# Recognition of a BON Domain Protein by a Nanobody

An arginine projected from a β-strand of the target, a BON domain-containing protein from Actinoplanes missouriensis, offering both a charged tip and a long aliphatic stem. The surrounding strands mixed leucines and phenylalanines with polar and charged side chains. A nanobody was modelled against this surface, which it met mainly through its complementarity-determining regions (CDRs).

Target sequence: MRLTLASIAAAGEAITGNDAEEMISSIRAAFAAESEIEHVSVRIRTGFIAVGIFTVAAETARTNSCIRGVLERLGFANYSIRNVPLPEVVLEENSR

Starting nanobody: QVQLQESGGGLVQAGGSLKLSCTASGLTDDILAMGWFRQIARKKREFVASIMWDNGRTNYLDSVKGRFIISRDDAKNTLYLQMNSLKPEDTAVYYCAALTLLLDYDDVDYDVYWGQGTQVTVSS

The predicted pose of the binder on its target:
Amino acid sequence: MRLTLASIAAAGEAITGNDAEEMISSIRAAFAAESEIEHVSVRIRTGFIAVGIFTVAAETARTNSCIRGVLERLGFANYSIRNVPLPEVVLEENSR
Amino acid sequence: QVQLQESGGGLVQAGGSLKLSCTASGLTDDILAMGWFRQIARKKREFVASIMWDNGRTNYLDSVKGRFIISRDDAKNTLYLQMNSLKPEDTAVYYCAALTLLLDYDDVDYDVYWGQGTQVTVSS
């Protein structure tokens, strides 16, 4: 399991109420269409949207490309992506 | 921001069972996931099981699948690990961990919080 964090710059306005729920639902639905994505957590803040993206086990480059594709399809142009080093299973010999 | 307290470790014979608990306190609304890790003597710490906090999806180390069950009680902010059919190879210090979002003004980061660990010893 891997976590990737996305920070999406929101255009200056507070997103509240039904608009916030619609935004969260749209983000979740777009990521749910991708087979590599296990789960996403969305938190809306003033000035940005935080997305935690959980993936099964994939190359970092492929995961980032998938996430960028989703965010751009949603119309987000101003975002950053950070891969998070989770504590991992340390296999004594063979991995995977 | 998050404090974790483990309990439930001890000595048990092979084939036996134990249930570990981990209570989270503090700013628990930002928890994304929790999990159990173990450190076997002279080895690196290894992942055992995790649960996603928002949807309850679980993941397990292959060698514990079918024997260990991770669960949570949201009302008590408590994570559990039911360990069945224990083997001497399961002897380790077990650590609870919480993965949290760290939300700063215009940035997103993460933190990991660890408990102090609880010893599980499985005798032959």
């Amino acid at each position: 399991m891997r976590l990737t964090l996305a920070s999406i710059a929101a255009a200056g306005e507070a997103i509240t109420g039904n608009d916030a729920e619609e935004m969260i639902s749209s983000i979740r639905a777009a990521f749910a269409a991708e087979s590599e994505i296990e789960h996403v957590s969305v938190r809306i803040r003033t000035g940005f949207i935080a997305v935690g993206i959980f993936t099964v086990a994939a190359e970092t480059a492929r995961t980032n490309s998938c996430i960028r594709g989703v965010l751009e399809r949603l119309g987000f142009a101003n975002y950053s992506i950070r891969n998070v080093p989770l504590p991992e299973v340390v296999l004594e010999e063979n991995s995977r | 921001q998050v404090q974790l307290q483990e309990s439930g470790g001890g000595l048990v014979q092979a084939g036996g069972s134990l249930k570990l608990s981990c209570t989270a306190s503090g700013l628990t609304d930002d928890i994304l996931a929790m999990g159990w890790f173990r450190q076997i003597a002279r080895k690196k710490r290894e992942f055992v099981a995790s649960i996603m906090w928002d949807n309850g999806r679980t993941n397990y180390l292959d060698s514990v699948k079918g024997r260990f069950i991770i669960s949570r009680d949201d009302a008590k902010n408590t994570l559990y690990l039911q360990m069945n059919s224990l083997k001497p190879e399961d002897t380790a210090v077990y650590y609870c961990a919480a993965l949290t979002l760290l939300l700063d003004y215009d940035d997103v980061d993460y933190d990991v919080y660890w408990g102090q660990g609880t010893q599980v010893t499985v005798s032959s």

Residues were numbered sequentially along each chain, without an antibody numbering scheme. The structures were computer models, and every effect on binding was predicted from them rather than measured.

At the start, that arginine, target Arg43, formed a salt bridge with binder Asp54 in CDR2, while CDR3 covered a nonpolar patch that included target Leu5, Phe48 and Ala50. Each variant of the binder was made from, and compared with, the best design so far, called the reference.

## 1. Leucine in place of Met52

Owing to leucine in place of Met52, the complex was predicted to strengthen. Both side chains lay against target Met1 and Phe54, so their contacts did not explain the gain. Elsewhere, binder Leu101 reached target Leu5 and Ala50, and binder Asp29 paired with target Arg45, although some packing on target Phe54 and Phe48 was lost. This variant became the reference.

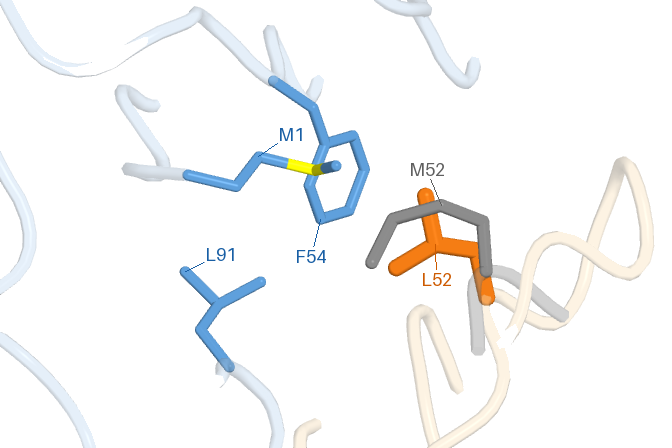
Leucine in place of Met52 beside target Met1 and Phe54, with the old side chain gray, the new one orange and target residues blue. Throughout, dashed lines are the polar contacts of just the one model drawn; the text follows the consensus of the predictions, so the two can differ.

## 2. Valine in place of Asp54

Valine in place of Asp54 made the binder inferior to the reference in predicted binding. Aspartate had supplied a hydrogen bond to target Ser41 and a salt bridge to target Arg43; valine kept only the packing on target His39. The binder shifted, and its Asp30 paired with the arginine, apparently without compensating for the loss. Asp54 was retained.

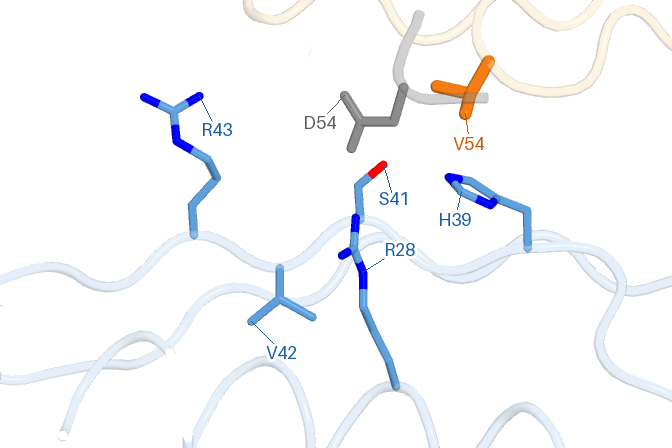
Valine in place of Asp54, near target His39, Ser41 and Arg43.

## 3. Lysine in place of Arg57

Carrying lysine in place of Arg57, the binder was essentially unchanged in predicted binding. Either residue touched target Met1 and formed a salt bridge with target Glu38, suggesting that the shape of the charged group mattered little at this CDR2 position. The reference kept arginine.

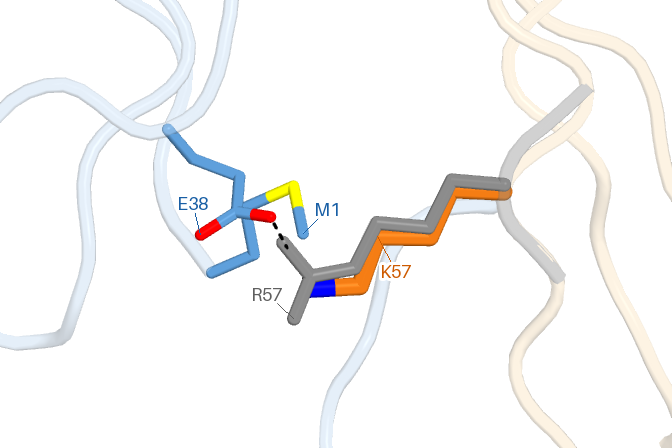
Lysine in place of Arg57, with target Met1 and Glu38.

## 4. Mutations at positions 50, 101 and 106

Once methionine was put in place of Ser50, glycine in place of Leu101 and leucine in place of Asp106, the predicted interaction was severely undermined. No reliable bound arrangement emerged. Binder Ser50 and Asp106 had only grazed the target, whereas Leu101 had covered target Leu5, Arg43 and Ala50. Removing that side chain was a plausible cause, though not an isolated one. The variant was discarded.

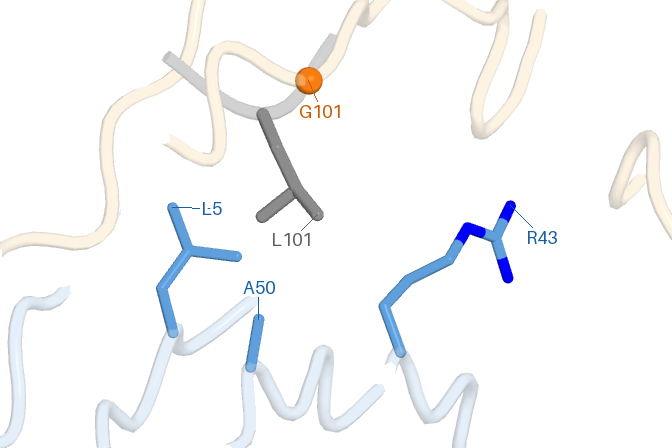
Glycine in place of Leu101, with target Leu5, Arg43 and Ala50.

## 5. Mutations at positions 52 and 54

With tyrosine in place of Leu52 and glycine in place of Asp54, computed affinity decreased relative to the reference. Tyrosine kept the leucine's partners and added target His39. Glycine made a backbone hydrogen bond to that histidine but gave up target Ser41 and Arg43. The loss resembled that in variant 2, although tyrosine may also have contributed. Neither mutation was kept.

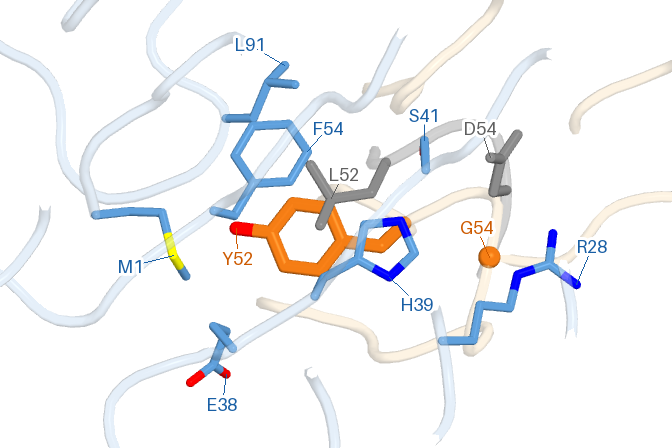
Tyrosine in place of Leu52 and glycine in place of Asp54, among target Met1, His39, Ser41 and Phe54.

## 6. Mutations at positions 29, 99 and 110

Owing to tyrosine in place of Asp29, threonine in place of Leu99 and arginine in place of Tyr110, the modelled complex weakened. Threonine still touched target Leu3, but position 29 lost its salt bridge to target Arg45, and the binder moved. Binder Tyr110 had rested on target Leu5, Val84 and Pro85, a nonpolar surface presumably ill suited to arginine, which found no stable partner. The reference stood.

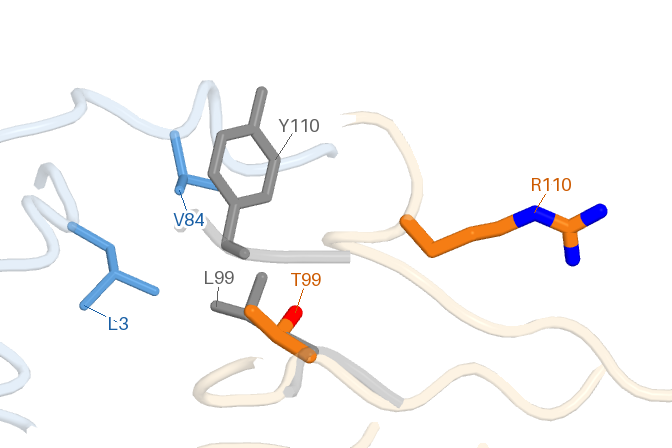
Arginine in place of Tyr110 and threonine in place of Leu99, with target Leu3 and Val84 and the old binder laid onto the new pose.

## 7. Mutations at positions 101 and 106

Tryptophan in place of Leu101 and glycine in place of Asp106 made the binder superior to the reference in predicted binding. The indole preserved contact with target Leu5, Arg43 and Ala50 and extended over Ser41, Val51 and Gly52. Small residues such as alanine and glycine leave room on a strand's surface, which probably suited a broad, flat ring.

Binder Gly106, like the aspartate before it, made only marginal contact, but its share of the gain could not be separated. In CDR1, salt bridges to target Arg45 gave way to a pairing of binder Asp30 with target Arg43. Both mutations entered the reference.

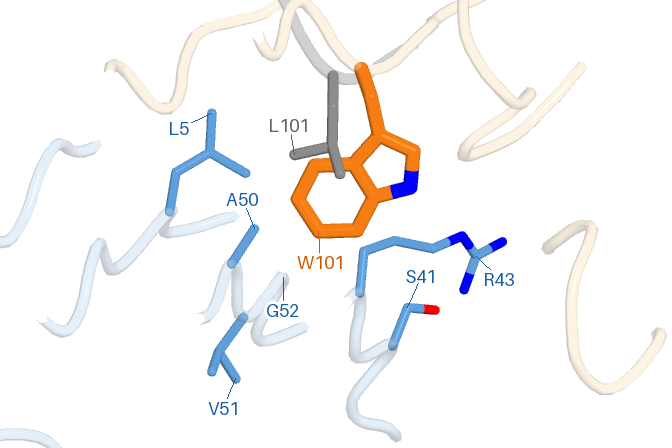
Tryptophan in place of Leu101, with target Leu5, Ser41, Arg43, Ala50, Val51 and Gly52.

## 8. Mutations at positions 103, 106 and 110

Carrying phenylalanine in place of Leu103 and arginine in place of both Gly106 and Tyr110, the binder was greatly impaired in predicted binding. It could not be placed on the target with confidence. Binder Leu103 had lain against target Arg43, Arg45, Phe48 and Ala50, and binder Tyr110 against target Leu5 and Val84. Losing the tyrosine while adding positive charge near an arginine-rich surface may have been responsible. None of the mutations was carried forward.

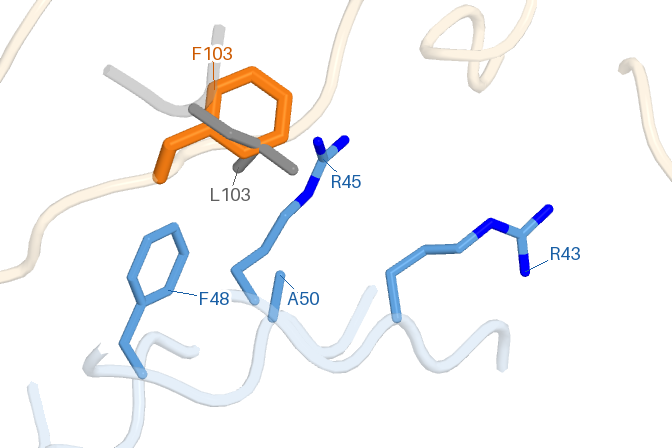
Phenylalanine in place of Leu103, with target Arg43, Arg45, Phe48 and Ala50.

## 9. Valine in place of Ile31

Once valine stood in place of Ile31, the computed interaction was undermined. Both CDR1 residues merely brushed target Arg43, and the contacts offered no explanation. Isoleucine stayed.

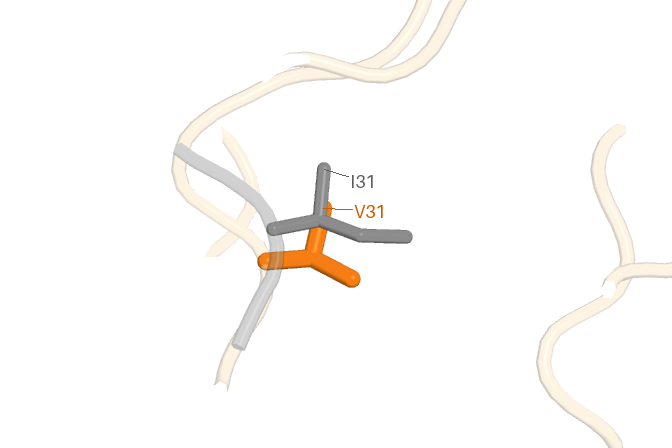
Valine in place of Ile31, with no target residue near enough to be drawn.

## 10. Mutations at positions 52 and 106

With serine in place of Leu52 and leucine in place of Gly106, predicted affinity was roughly maintained. Serine left target Met1 and Phe54 but formed a hydrogen bond to target His39. The new leucine met target Ala9 and Phe48 and made a backbone hydrogen bond to target Ser7. Gains in CDR3 may have offset losses in CDR2, or both mutations may have mattered little. The reference was unchanged.

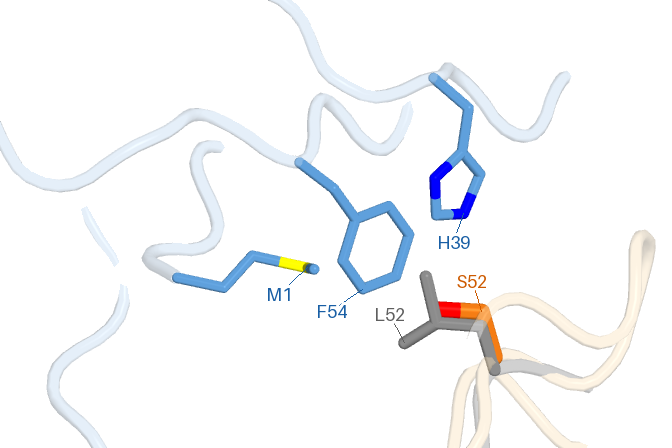
Serine in place of Leu52, beside target Met1, His39 and Phe54.

## 11. Glycine in place of Asp109

With glycine in place of Asp109, the complex was predicted to hold about as before. The aspartate's salt bridge to target Arg82 disappeared, leaving only glancing contact. This ion pair apparently contributed little, as often happens when water can solvate the separated charges. The mutation was not adopted.

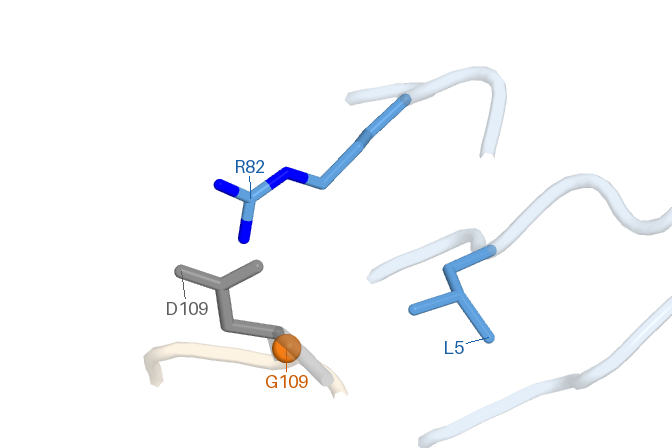
Glycine in place of Asp109, near target Leu5 and Arg82.

## 12. Serine in place of Asp109

Serine in place of Asp109 left the binder on par with the reference in expected binding. A hydrogen bond replaced the salt bridge to target Arg82, which also gained binder Asp107 and the backbone of binder Val108 as partners. CDR3 thus seemed able to satisfy this arginine in several ways. Asp109 remained.

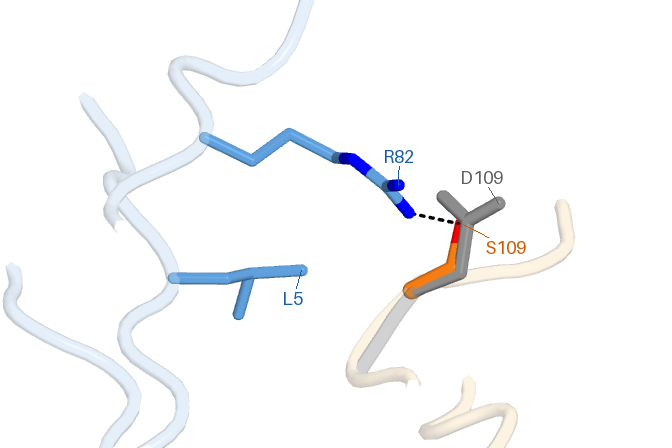
Serine in place of Asp109, near target Leu5 and Arg82.

## 13. Mutations at positions 107 and 108

Carrying tryptophan in place of Asp107 and isoleucine in place of Val108, the binder was severely impaired in modelled binding. Tryptophan, like aspartate, scarcely reached target Phe48. Isoleucine kept target Leu5, Ser7 and Ala50 but exchanged Phe48 for Ala6. These modest changes did not explain so large a decline; crowding at position 108 and a poorly buried indole at 107 were both possible. The variant was set aside.

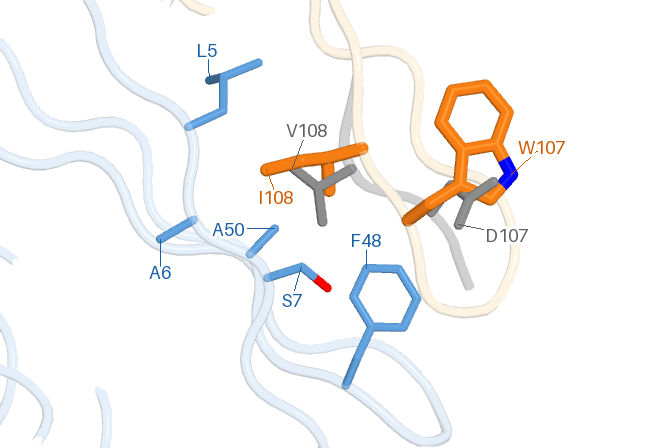
Isoleucine in place of Val108 and tryptophan in place of Asp107, with target Leu5, Ala6, Ser7, Phe48 and Ala50.

## 14. Mutations at positions 52, 57 and 103

Once isoleucine was put in place of Leu52, lysine in place of Arg57 and phenylalanine in place of Leu103, the predicted interaction was strengthened. Each position kept its partners, with the new ring lying against target Arg43, Arg45, Phe48 and Ala50. Elsewhere, binder Ala33 reached target Phe54, binder Leu99 met target Leu3, and binder Asp107 paired with target Arg82.

Aromatic rings can associate favorably with arginines, and lysine alone had been neutral earlier, but the roles of phenylalanine and isoleucine could not be separated. The same phenylalanine had appeared in variant 8, which pointed to the added arginines as the likelier problem there. All three mutations entered the reference.

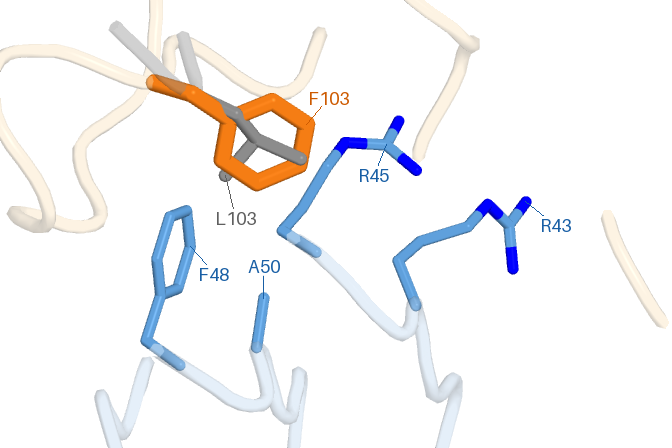
Phenylalanine in place of Leu103, among target Arg43, Arg45, Phe48 and Ala50.

## 15. Mutations at positions 54 and 109

With threonine in place of Asp54 and arginine in place of Asp109, computed affinity decreased sharply. Threonine formed a hydrogen bond to target His39 but lost Ser41 and Arg43, while the new arginine brought a like charge close to target Arg82. Repulsion probably compounded the loss of the CDR2 carboxylate, since simply removing the charge at 109 had been tolerated. Both aspartates were retained.

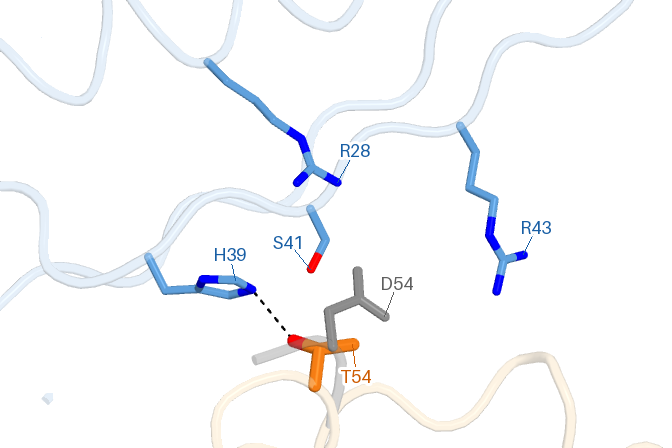
Threonine in place of Asp54, with target Arg28, His39, Ser41 and Arg43.

## 16. Mutations at positions 52 and 109

Owing to phenylalanine in place of Ile52 and serine in place of Asp109, the complex was predicted to weaken. The ring kept contact with target Met1, His39 and Phe54, but nearby binder Asp54 switched from target Arg43 to Arg28, and binder Ala33 left target Phe54. Serine hardly reached target Arg82. Because it had been tolerated in the previous reference, disturbance of CDR2 by the bulkier ring seemed the likelier cause. Neither mutation was kept.

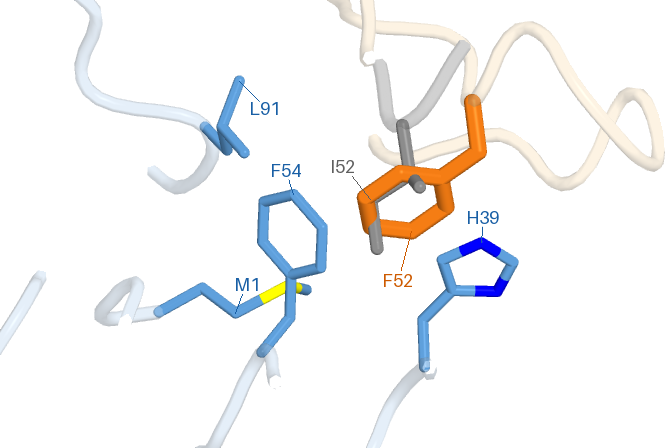
Phenylalanine in place of Ile52, beside target Met1, His39, Phe54 and Leu91.

## 17. Mutations at positions 54, 99 and 108

Serine in place of Asp54, histidine in place of Leu99 and serine in place of Val108 made the binder far inferior to the reference in predicted binding. No dependable complex was obtained. The mutations removed the carboxylate facing target Arg43 along with nonpolar side chains covering target Leu3, Leu5, Phe48 and Ala50. Any of these losses could have contributed, and the reference stood.

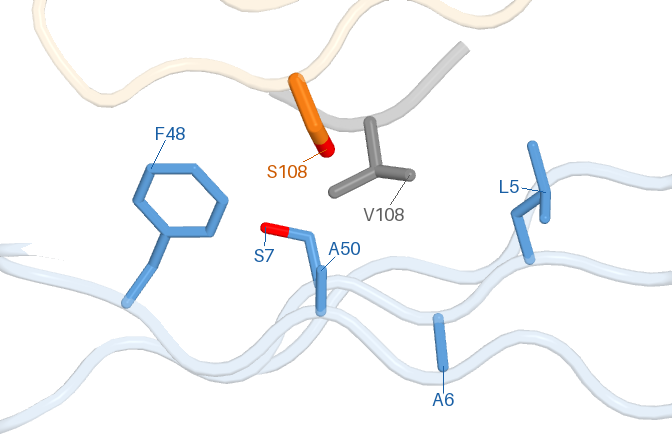
Serine in place of Val108, with target Leu5, Ala6, Ser7, Phe48 and Ala50.

## 18. Histidine in place of Lys57

Carrying histidine in place of Lys57, the binder was about unchanged in computed binding. Histidine lost the salt bridge to target Glu38 and only skimmed that residue, suggesting that this ion pair, too, was dispensable. Lysine remained in the reference.

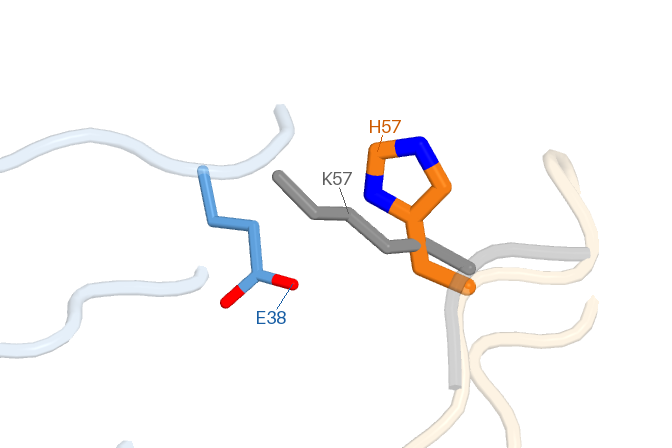
Histidine in place of Lys57, near target Glu38.

## 19. Mutations at positions 57 and 108

Once tyrosine was put in place of Lys57 and aspartate in place of Val108, the modelled interaction was badly undermined. Tyrosine traded a salt bridge for packing against target Met1 and Glu38. Aspartate gained a salt bridge to target Arg82 and still touched Phe48, but withdrew from target Leu5, Ala6, Ser7 and Ala50. Given the earlier tolerance at position 57, the lost packing at 108 probably outweighed the new ion pair. The variant was discarded.

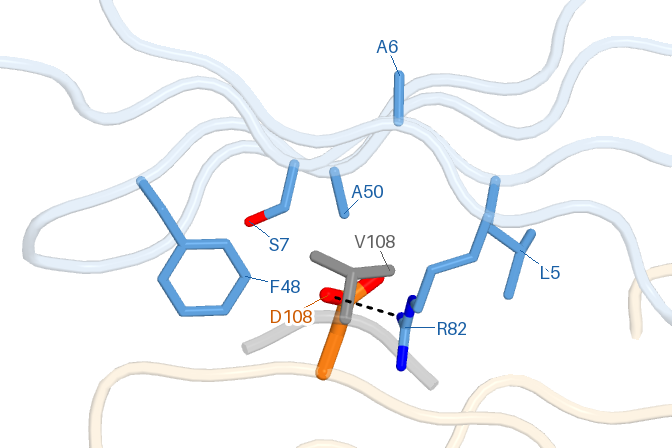
Aspartate in place of Val108, with target Leu5, Ala6, Ser7, Phe48, Ala50 and Arg82.

## The resulting design

The best design was variant 14, predicted to bind far better than the starting nanobody, with a confidently modelled interface. It differed from the start in carrying Ile52, Lys57, Trp101, Phe103 and Gly106.

Final sequence: QVQLQESGGGLVQAGGSLKLSCTASGLTDDILAMGWFRQIARKKREFVASIIWDNGKTNYLDSVKGRFIISRDDAKNTLYLQMNSLKPEDTAVYYCAALTWLFDYGDVDYDVYWGQGTQVTVSS

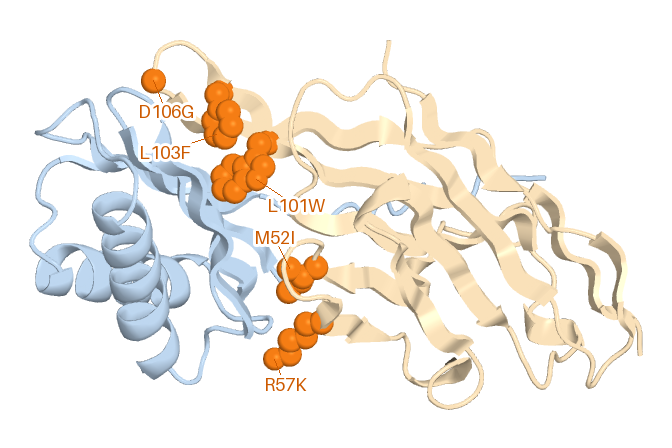
The whole final complex, with the target pale blue, the binder pale orange and side chains that differ from the start as orange spheres.

## What the target wanted from a binder

The predictions favored broad nonpolar coverage of the strands by CDR3. Binder Trp101 lay over target Ala50 and Gly52, and binder Phe103 against target Arg43, Arg45 and Phe48, although each ring arrived with other mutations. A compact valine at 108 and a tyrosine at 110 completed the cover of target Leu5. Every variant replacing either fared worse, again always in combination.

In CDR2, the predictions favored aspartate at 54, engaging target Ser41 and Arg43, and a branched aliphatic residue at 52, against target Met1 and Phe54, though serine at 52 was tolerated alongside binder Leu106. In CDR1, isoleucine was preferred to valine at 31 for no evident reason. The salt bridges from binder positions 57 and 109 could each be given up at little predicted cost.

The changes to avoid, as far as these predictions could separate them, were loss of the carboxylate at 54, aromatic bulk at 52, glycine at 101, polar residues at 108, and arginine at 109 or 110.